# A nanobody against a Bacteroidota DUF4286 protein

The target was a DUF4286 domain-containing protein from Bacteroidota.

Target sequence: MFIHNETINVDESINEKWLTWMHDVNIPAILETGKFISIKLCHVLVEEDMGGITYAVQYTAANKTDLQQFLAEESYKFKEAEMKLFSGKFGTFATQLKVISEISK

Starting nanobody, numbered sequentially along the chain: QVQLVETGGGLVQAGGSLRLSCATSGFIIDGYLVGWYRQAPGKERELVASIYLADRIKYADSVKGRFTISRDNAKNTISLEMNSLKPDDTAVYYCNIKGPGPDGLDNWGQGTQVTVSS

Here is the predicted structure of the unmutated complex.
């Protein structure tokens, strides 16, 4: 399994709108592409020098091909939608991860 | 690799002006907290000016009205215009870039010396 991890700092002025849009619109639409098996939206528990609120969004793909296809062919329209709504009010950083193991109780 | 290179430091008489520039490479600076810090001998490094997103600009009280921070996203540069310089502004000036979250970038340049003679 592969994870696209996106760290996002959201300005306080848009925080509630961004959370609602992420939950009700953006995440469901991304899942509809069929490229991810799950998406987690997490609050990052740190104080930021820049202010705002920091989140981590983890997009889990079953395989590398699905992740690569999403990034190449689909991700741009979701980025455009986010920019249309919230331009100038968020900063983002992304990392690609391969799951090496997962051990549960 | 992320690299930051400061230029524009030097020796100037009190009342003079300098323009510092920070060239960045390896990423686009839009969406990052960017700033200038300074450290005088025997003192702690202190924030001089910072800019985040569109319009979140901060200045140290000691430089308000004299210094102006700006960034040029097309050139990947951050600038500090320093006017009405005082001997107390003598320090090594550092460029800093910080990304969101604990795994975000936190990178410093090597610094450029600014010396203001009375």
């Amino acid at each position: 399994m592969f994870i696209h991890n996106e760290t996002i700092n959201v300005d306080e002025s848009i925080n509630e709108k961004w959370l609602t849009w992420m939950h009700d619109v953006n995440i469901p639409a991304i899942l509809e592409t069929g490229k991810f098996i799950s998406i987690k939206l997490c609050h990052v528990l740190v104080e930021e020098d820049m202010g705002g609120i920091t989140y981590a969004v983890q997009y889990t793909a079953a395989n590398k091909t699905d992740l690569q296809q999403f990034l190449a062919e689909e991700s741009y329209k979701f980025k455009e939608a986010e920019m249309k709504l919230f331009s100038g009010k968020f900063g983002t950083f992304a990392t690609q991860l391969k799951v090496i193991s997962e051990i549960s109780k | 690799q992320v690299q930051l290179v400061e230029t524009g430091g030097g020796l100037v008489q009190a009342g003079g002006s300098l323009r510092l520039s920070c060239a960045t490479s390896g990423f686009i600076i839009d969406g990052y907290l960017v700033g200038w810090y300074r450290q005088a001998p025997g003192k702690e490094r202190e924030l001089v000016a910072s800019i985040y997103l569109a319009d979140r600009i901060k200045y140290a009280d000691s430089v308000k009205g004299r210094f102006t921070i700006s960034r040029d996203n097309a050139k990947n540069t951050i600038s500090l215009e320093m006017n009405s310089l005082k001997p107390d502004d003598t320090a090594v000036y550092y460029c800093n870039i910080k990304g969101p979250g604990p795994d975000g970038l936190d990178n410093w340049g090597q610094g450029t010396q600014v010396t203001v003679s009375s």

All structures and changes in binding described here were computed, not measured.

## The CDR loops

The first mutant, Y52F/P100L/P102H, was predicted to bind less avidly than the starting nanobody, which served as the reference until a mutant surpassed it. The edits removed a hydroxyl from CDR2 and two prolines from CDR3. Neither molecule could be placed reliably on the target, so contacts could not explain the loss.

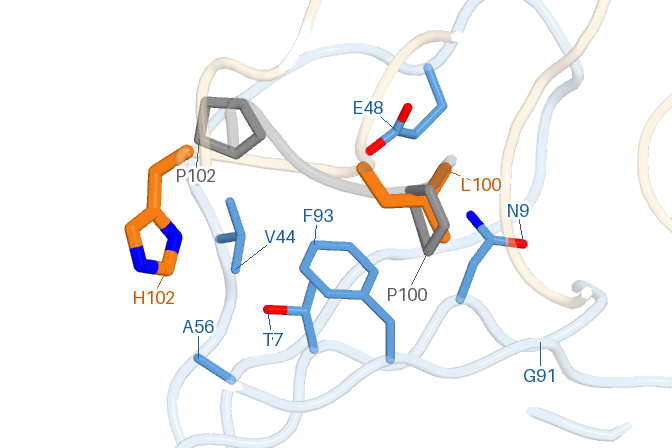
P100L/P102H near target Thr7, Val44 and Phe93, with old side chains gray, new ones orange and target residues blue. Only one of the repeated predictions is pictured each time, with dashes for its possible hydrogen bonds; the text follows the consensus of the predictions, so the two can differ.

The computed effect of L53Y on binding was neutral. An aromatic ring in place of this CDR2 leucine left the binding mode unresolved, and the edit was not kept.

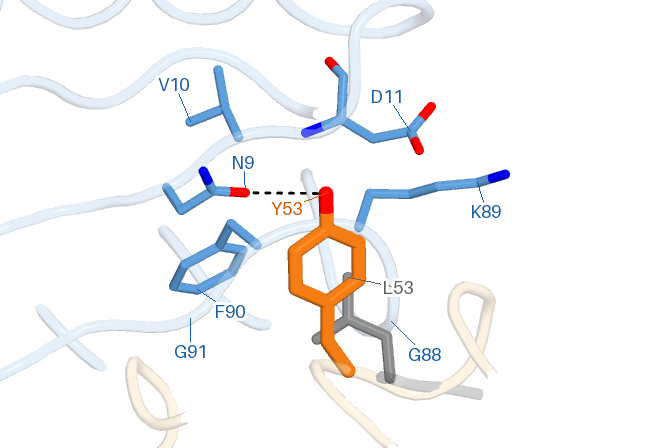
L53Y beside target Asn9, Asp11, Lys89 and Phe90.

D103T was predicted to make little difference to affinity. Removing this negative charge from CDR3 produced no well-defined complex, and the reference stood.

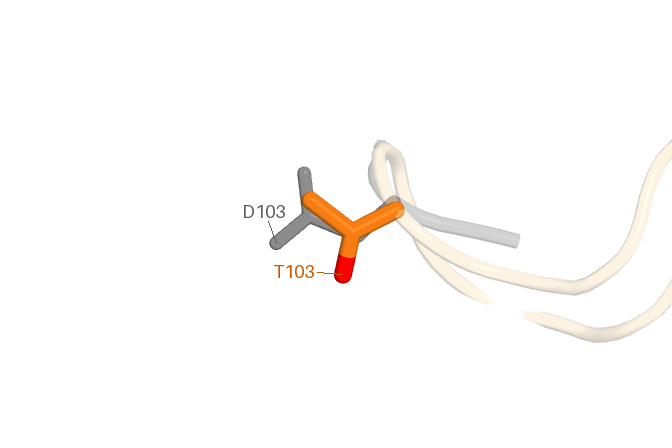
D103T, with no target residue near enough to be drawn.

In the presence of Y32R/G99P/D103N, modelled binding appeared unaffected. CDR1 traded a ring for a positive charge, while CDR3 gained a rigid proline and lost an acid. The placement stayed uncertain, and the edits were dropped.

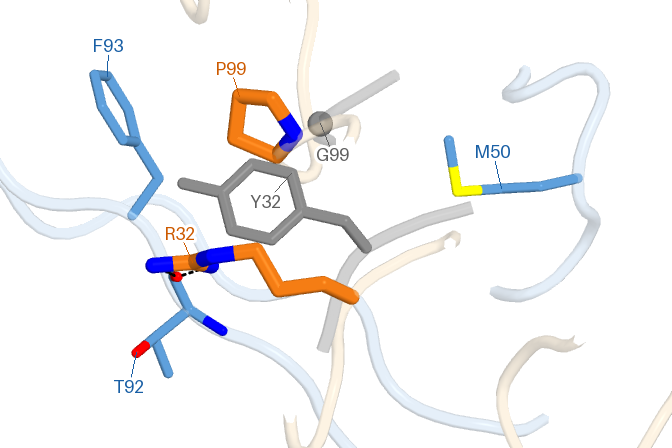
Y32R/G99P with target Met50, Thr92 and Phe93.

Carrying L53F/R56L/P102L, the binder formed a weaker predicted interaction than the reference. All three new side chains, in CDR2 and CDR3, were hydrophobic, and one replaced a charged arginine. With no dependable model of either complex, the cause remained open.

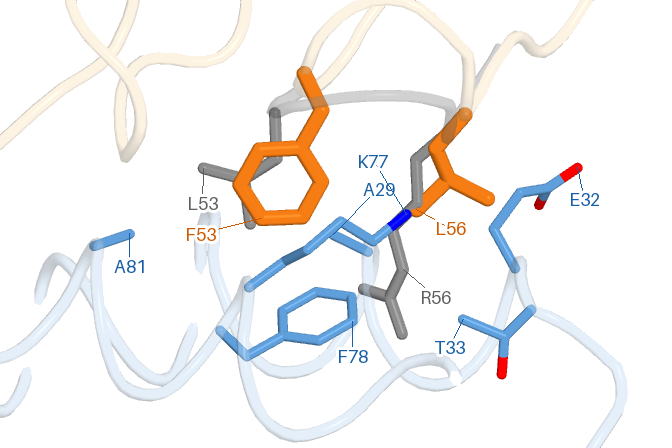
R56L/L53F near target Glu32, Lys77 and Phe78, with the old binder laid onto the new pose.

The predicted outcome for Y52W/R56M/D103S, relative to the reference, was a loss. This mutant enlarged a CDR2 ring and removed a charge from both CDR2 and CDR3. Again there were no trustworthy contacts to interpret.

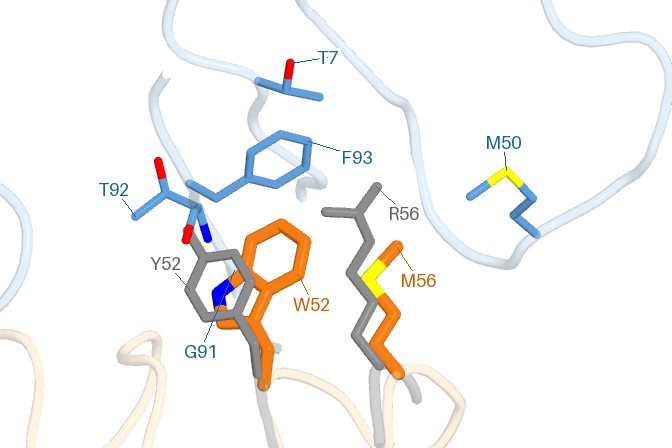
Y52W/R56M near target Thr7, Met50 and Phe93, with the old binder laid onto the new pose.

The binder with G99M/P100Q/G101Q was expected to bind less avidly than the reference. Replacing a Gly-Pro-Gly stretch may have changed the shapes available to CDR3, although the models were too uncertain to show it.

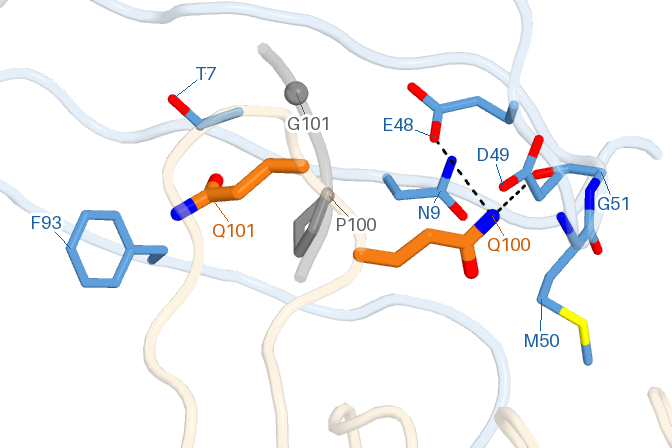
P100Q/G101Q with target Asn9, Glu48, Asp49 and Phe93.

The computed effect of G31I/L53E/D103R on binding was negative. It added bulk to CDR1, put an acid in CDR2 and reversed a charge in CDR3. No clear interface emerged to account for the result, and the starting nanobody remained the reference.

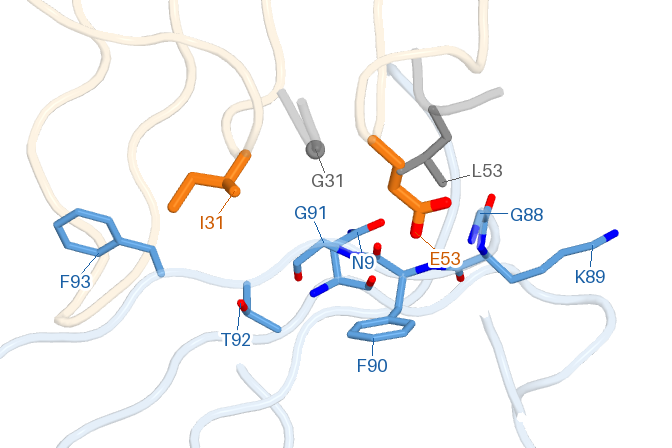
L53E/G31I with target Asn9, Lys89, Phe90 and Phe93.

L33V/L53H/K98R was predicted to bring a gain in affinity, and it became the reference. The binder now had a credible position on the target. Val33 in CDR1 rested against target Met50, and Arg98 in CDR3 formed a salt bridge with target Asp49. His53 in CDR2 hydrogen-bonded to the side chain and backbone of target Asn9, nestling among that residue, Val10, Asp11, Lys89 and Phe90.

Histidine offers a flat ring that can both donate and accept hydrogen bonds, which plausibly suited this partly polar site. Because the three edits arrived together, however, none could be credited alone.

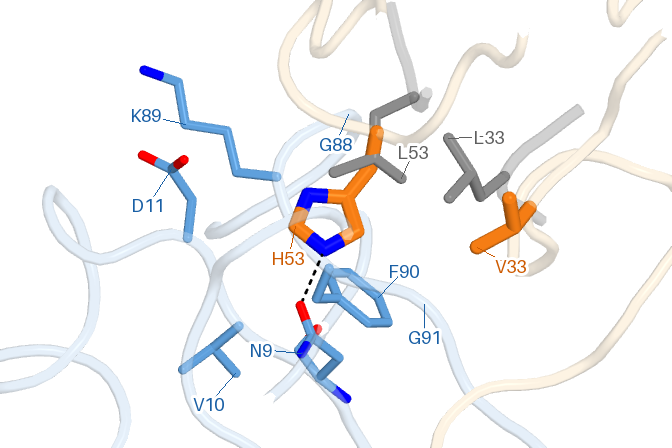
L53H/L33V with target Asn9, Val10, Asp11, Lys89 and Phe90.

## CDR2 and its neighbouring loops

With R56H present, modelled binding appeared diminished. Arg56 in CDR2 had formed salt bridges with target Asp11 and Glu12, hydrogen-bonded to the Met50 backbone and lain along Met50 and Gly51. Histidine, shorter and mostly uncharged, probably could not satisfy the acidic pair, and the complex was no longer well defined.

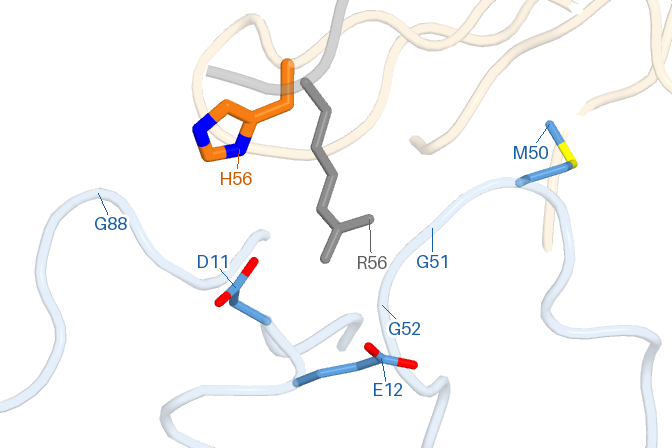
R56H beside target Asp11, Glu12, Met50 and Gly51.

Carrying Y52I/H53I/G104W, the binder formed a far weaker predicted interaction than the reference. Tyr52 had leaned on target Asn9 and Met50, His53 had hydrogen-bonded to Asn9, and Gly104 in CDR3 had just grazed target Phe93. The mutant had no reliable placement. Isoleucine side chains cannot form hydrogen bonds, and tryptophan needs much more room than glycine, so either loop could have been responsible.

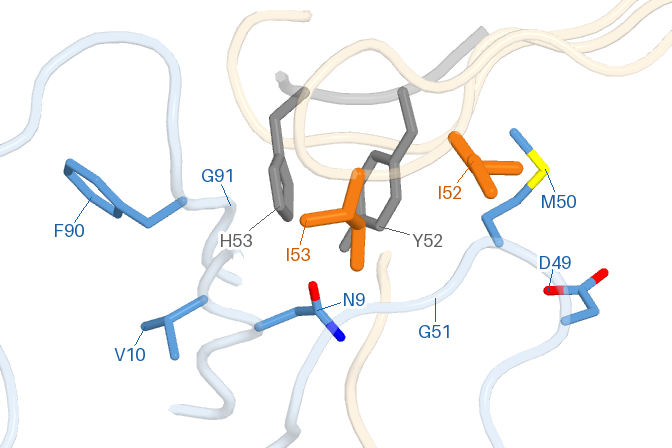
H53I/Y52I near target Asn9, Met50 and Phe90, with the mutant laid onto the earlier design's pose.

Against the reference, the predicted outcome for L105P was a gain, and the edit was carried forward. Leu105 in CDR3 had made no lasting contact, whereas Pro105 sat against target Phe93. Proline rings pair well with aromatic faces and also restrain the backbone, and either property may have helped.

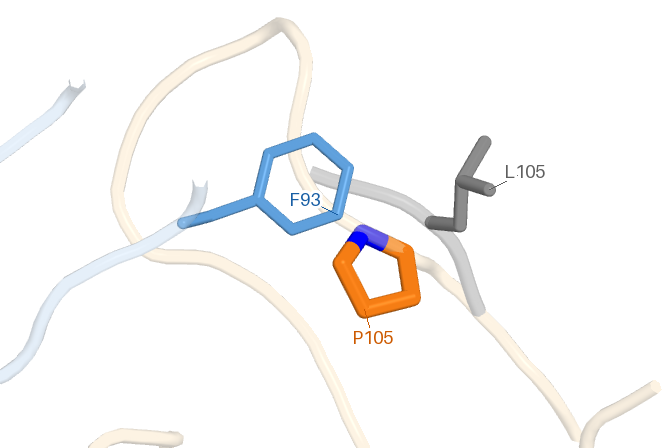
L105P beside target Phe93.

The binder with D30T/H53T/R56Y was expected to bind far less avidly than the new reference. Position 30 in CDR1 had no steady partner before or after. Thr53 gave up the histidine's contacts for a hydrogen bond to the backbone of target Gly88. Tyr56 hydrogen-bonded to target Asn9 and met Asp11, Met50, Lys89 and Phe90, but the salt bridges were gone.

The binder also shifted: its Tyr52 moved from target Asn9 and Met50 to Phe90 and Gly91, and its Tyr37 gained a hydrogen bond to target Asp49. These new contacts apparently did not make up for those of His53 and Arg56.

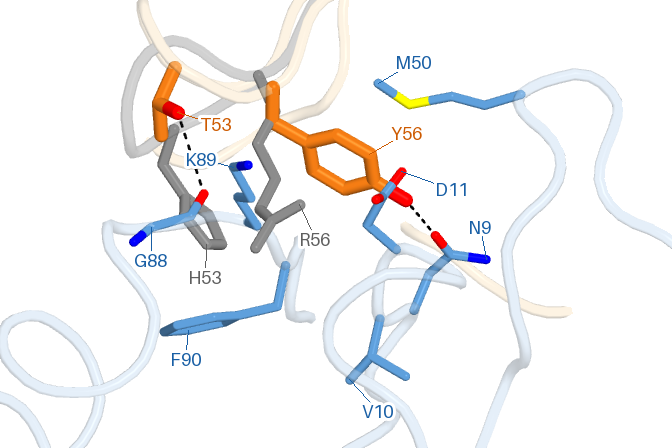
R56Y/H53T near target Asn9, Asp11, Met50 and Gly88, with the old binder laid onto the new pose.

The computed effect of R56H/P102S/P105K on binding was strongly negative. In the reference, Arg56 had paired with target Asp11 and Glu12, Pro102 had lain against target Val44 and Val46, and Pro105 against target Phe93. The mutant could not be positioned with confidence. R56H had already been unfavorable alone, and putting polar residues beside those hydrophobic surfaces may have added to the cost.

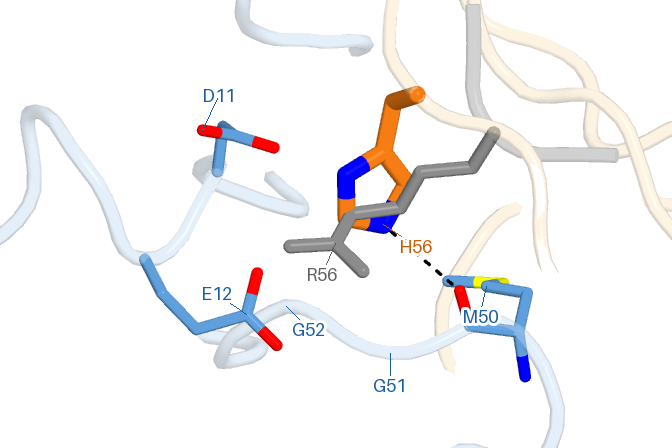
R56H with target Asp11, Glu12 and Met50.

## CDR1 and the middle of CDR3

Y32R was predicted to cause a large loss of affinity. Tyr32 in CDR1 had only brushed target Thr92 and Phe93, and Arg32 made fuller contact with Phe93, so the contacts did not explain the result. The same edit had been part of a neutral mutant before any binding mode was established. A charge here perhaps became costly only within a formed interface.

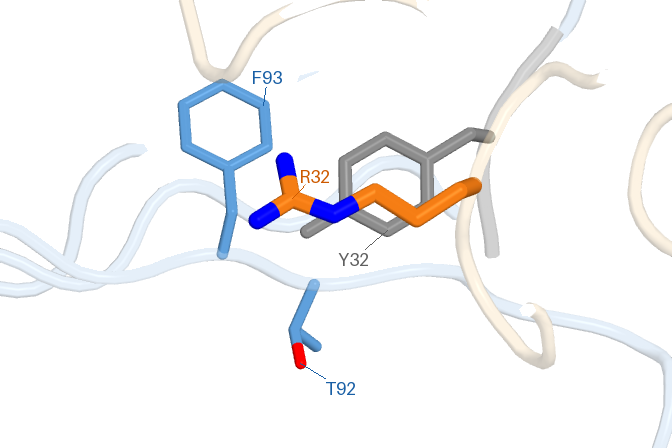
Y32R beside target Thr92 and Phe93.

In the presence of P100I/D103L/D106N, modelled binding appeared enhanced, and this CDR3 mutant became the reference. Pro100 had pressed on target Thr92 and Phe93, whereas Ile100 only skimmed Thr7, Asn9, Val46, Thr54 and Phe93. Position 103 went the other way: the aspartate had made glancing contact with target Asn5, Thr7 and Phe93, but the leucine settled against Asn5 and Thr95. Position 106 had no steady contact in either form.

Elsewhere, His53 gained a hydrogen bond to the backbone of target Phe90 and contact with Gly91, while Pro102 eased away from target Val46. Since D103T had been neutral in the starting nanobody, leucine's packing may have mattered more than removal of the charge, but no mutant isolated it.

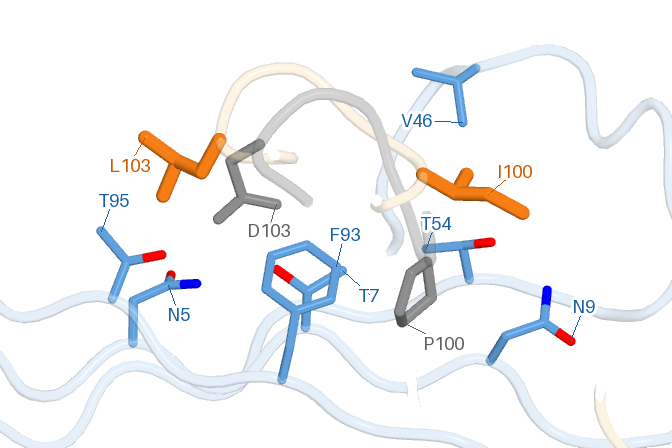
P100I/D103L with target Asn5, Thr7, Phe93 and Thr95.

Carrying P102G, the binder formed a weaker predicted interaction than the reference. Pro102 had lightly touched target Val44 and Val46, and glycine kept neither contact. Ile100 drew closer to target Thr7 and Phe93, and the Gly101 backbone hydrogen-bonded to target Glu48, but Leu103 lost its hold on target Asn5 and Thr95. The proline therefore seemed to act mainly by shaping the loop.

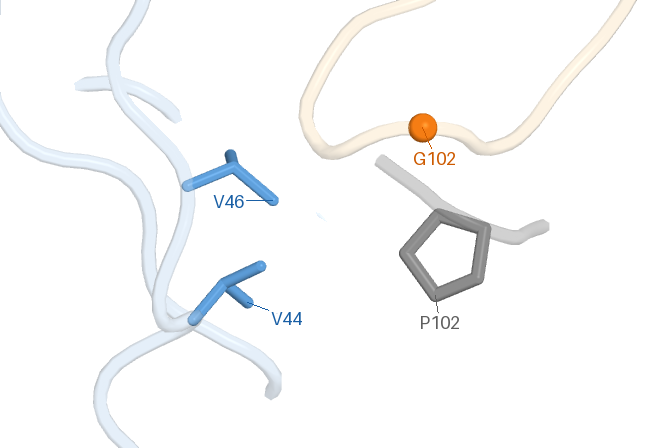
P102G beside target Val44 and Val46.

The predicted outcome for G101N, compared with the reference, was a large loss. Gly101 had been in marginal contact with target Val44 and Val46, and Asn101 found no stable partner. His53 lost its hydrogen bond to the backbone of target Phe90, and Leu103 left target Thr95. Glycine fits tight spaces and unusual backbone angles, so adding a side chain may have disturbed the seating of both loops.

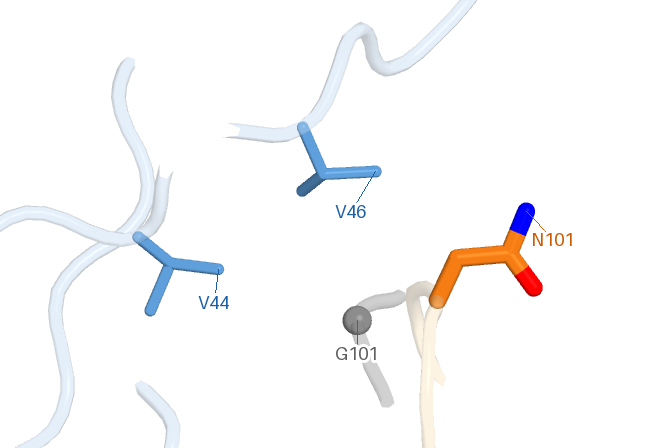
G101N beside target Val44 and Val46.

## The whole interface

The best design overall carried L33V/L53H/K98R/P100I/D103L/L105P/D106N. It had a confidently modelled interface and was predicted to bind far better than the starting nanobody.

Final sequence: QVQLVETGGGLVQAGGSLRLSCATSGFIIDGYVVGWYRQAPGKERELVASIYHADRIKYADSVKGRFTISRDNAKNTISLEMNSLKPDDTAVYYCNIRGIGPLGPNNWGQGTQVTVSS

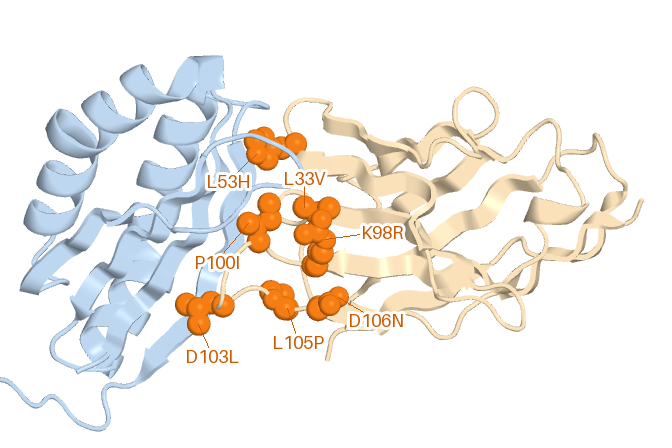
The final complex, with the target pale blue, the binder pale orange and side chains that differ from the start as orange spheres.

The predictions favored a CDR2 matched to the target's polar groups. That meant a hydrogen-bonding ring, His53, for target Asn9 and the Phe90 backbone, and a long cation, Arg56, for target Asp11 and Glu12. Between them, Ala54 made a backbone hydrogen bond with target Gly88. Binder Val33, Ser50, Tyr52, Arg56 and Lys58 surrounded target Met50, while Arg98 supplied a positive charge for target Asp49.

Around target Phe93, the predictions favored uncharged rings, Tyr32 and Pro105, with a nonpolar Leu103 reaching target Asn5 and Thr95. They also favored keeping binder Gly101 and Pro102, which touched little but probably set the shape of CDR3. The changes to avoid, by the same predictions, were removing the charge at binder position 56, introducing one at 32, altering that Gly-Pro pair and, on the evidence of combined edits only, replacing His53 with isoleucine or threonine.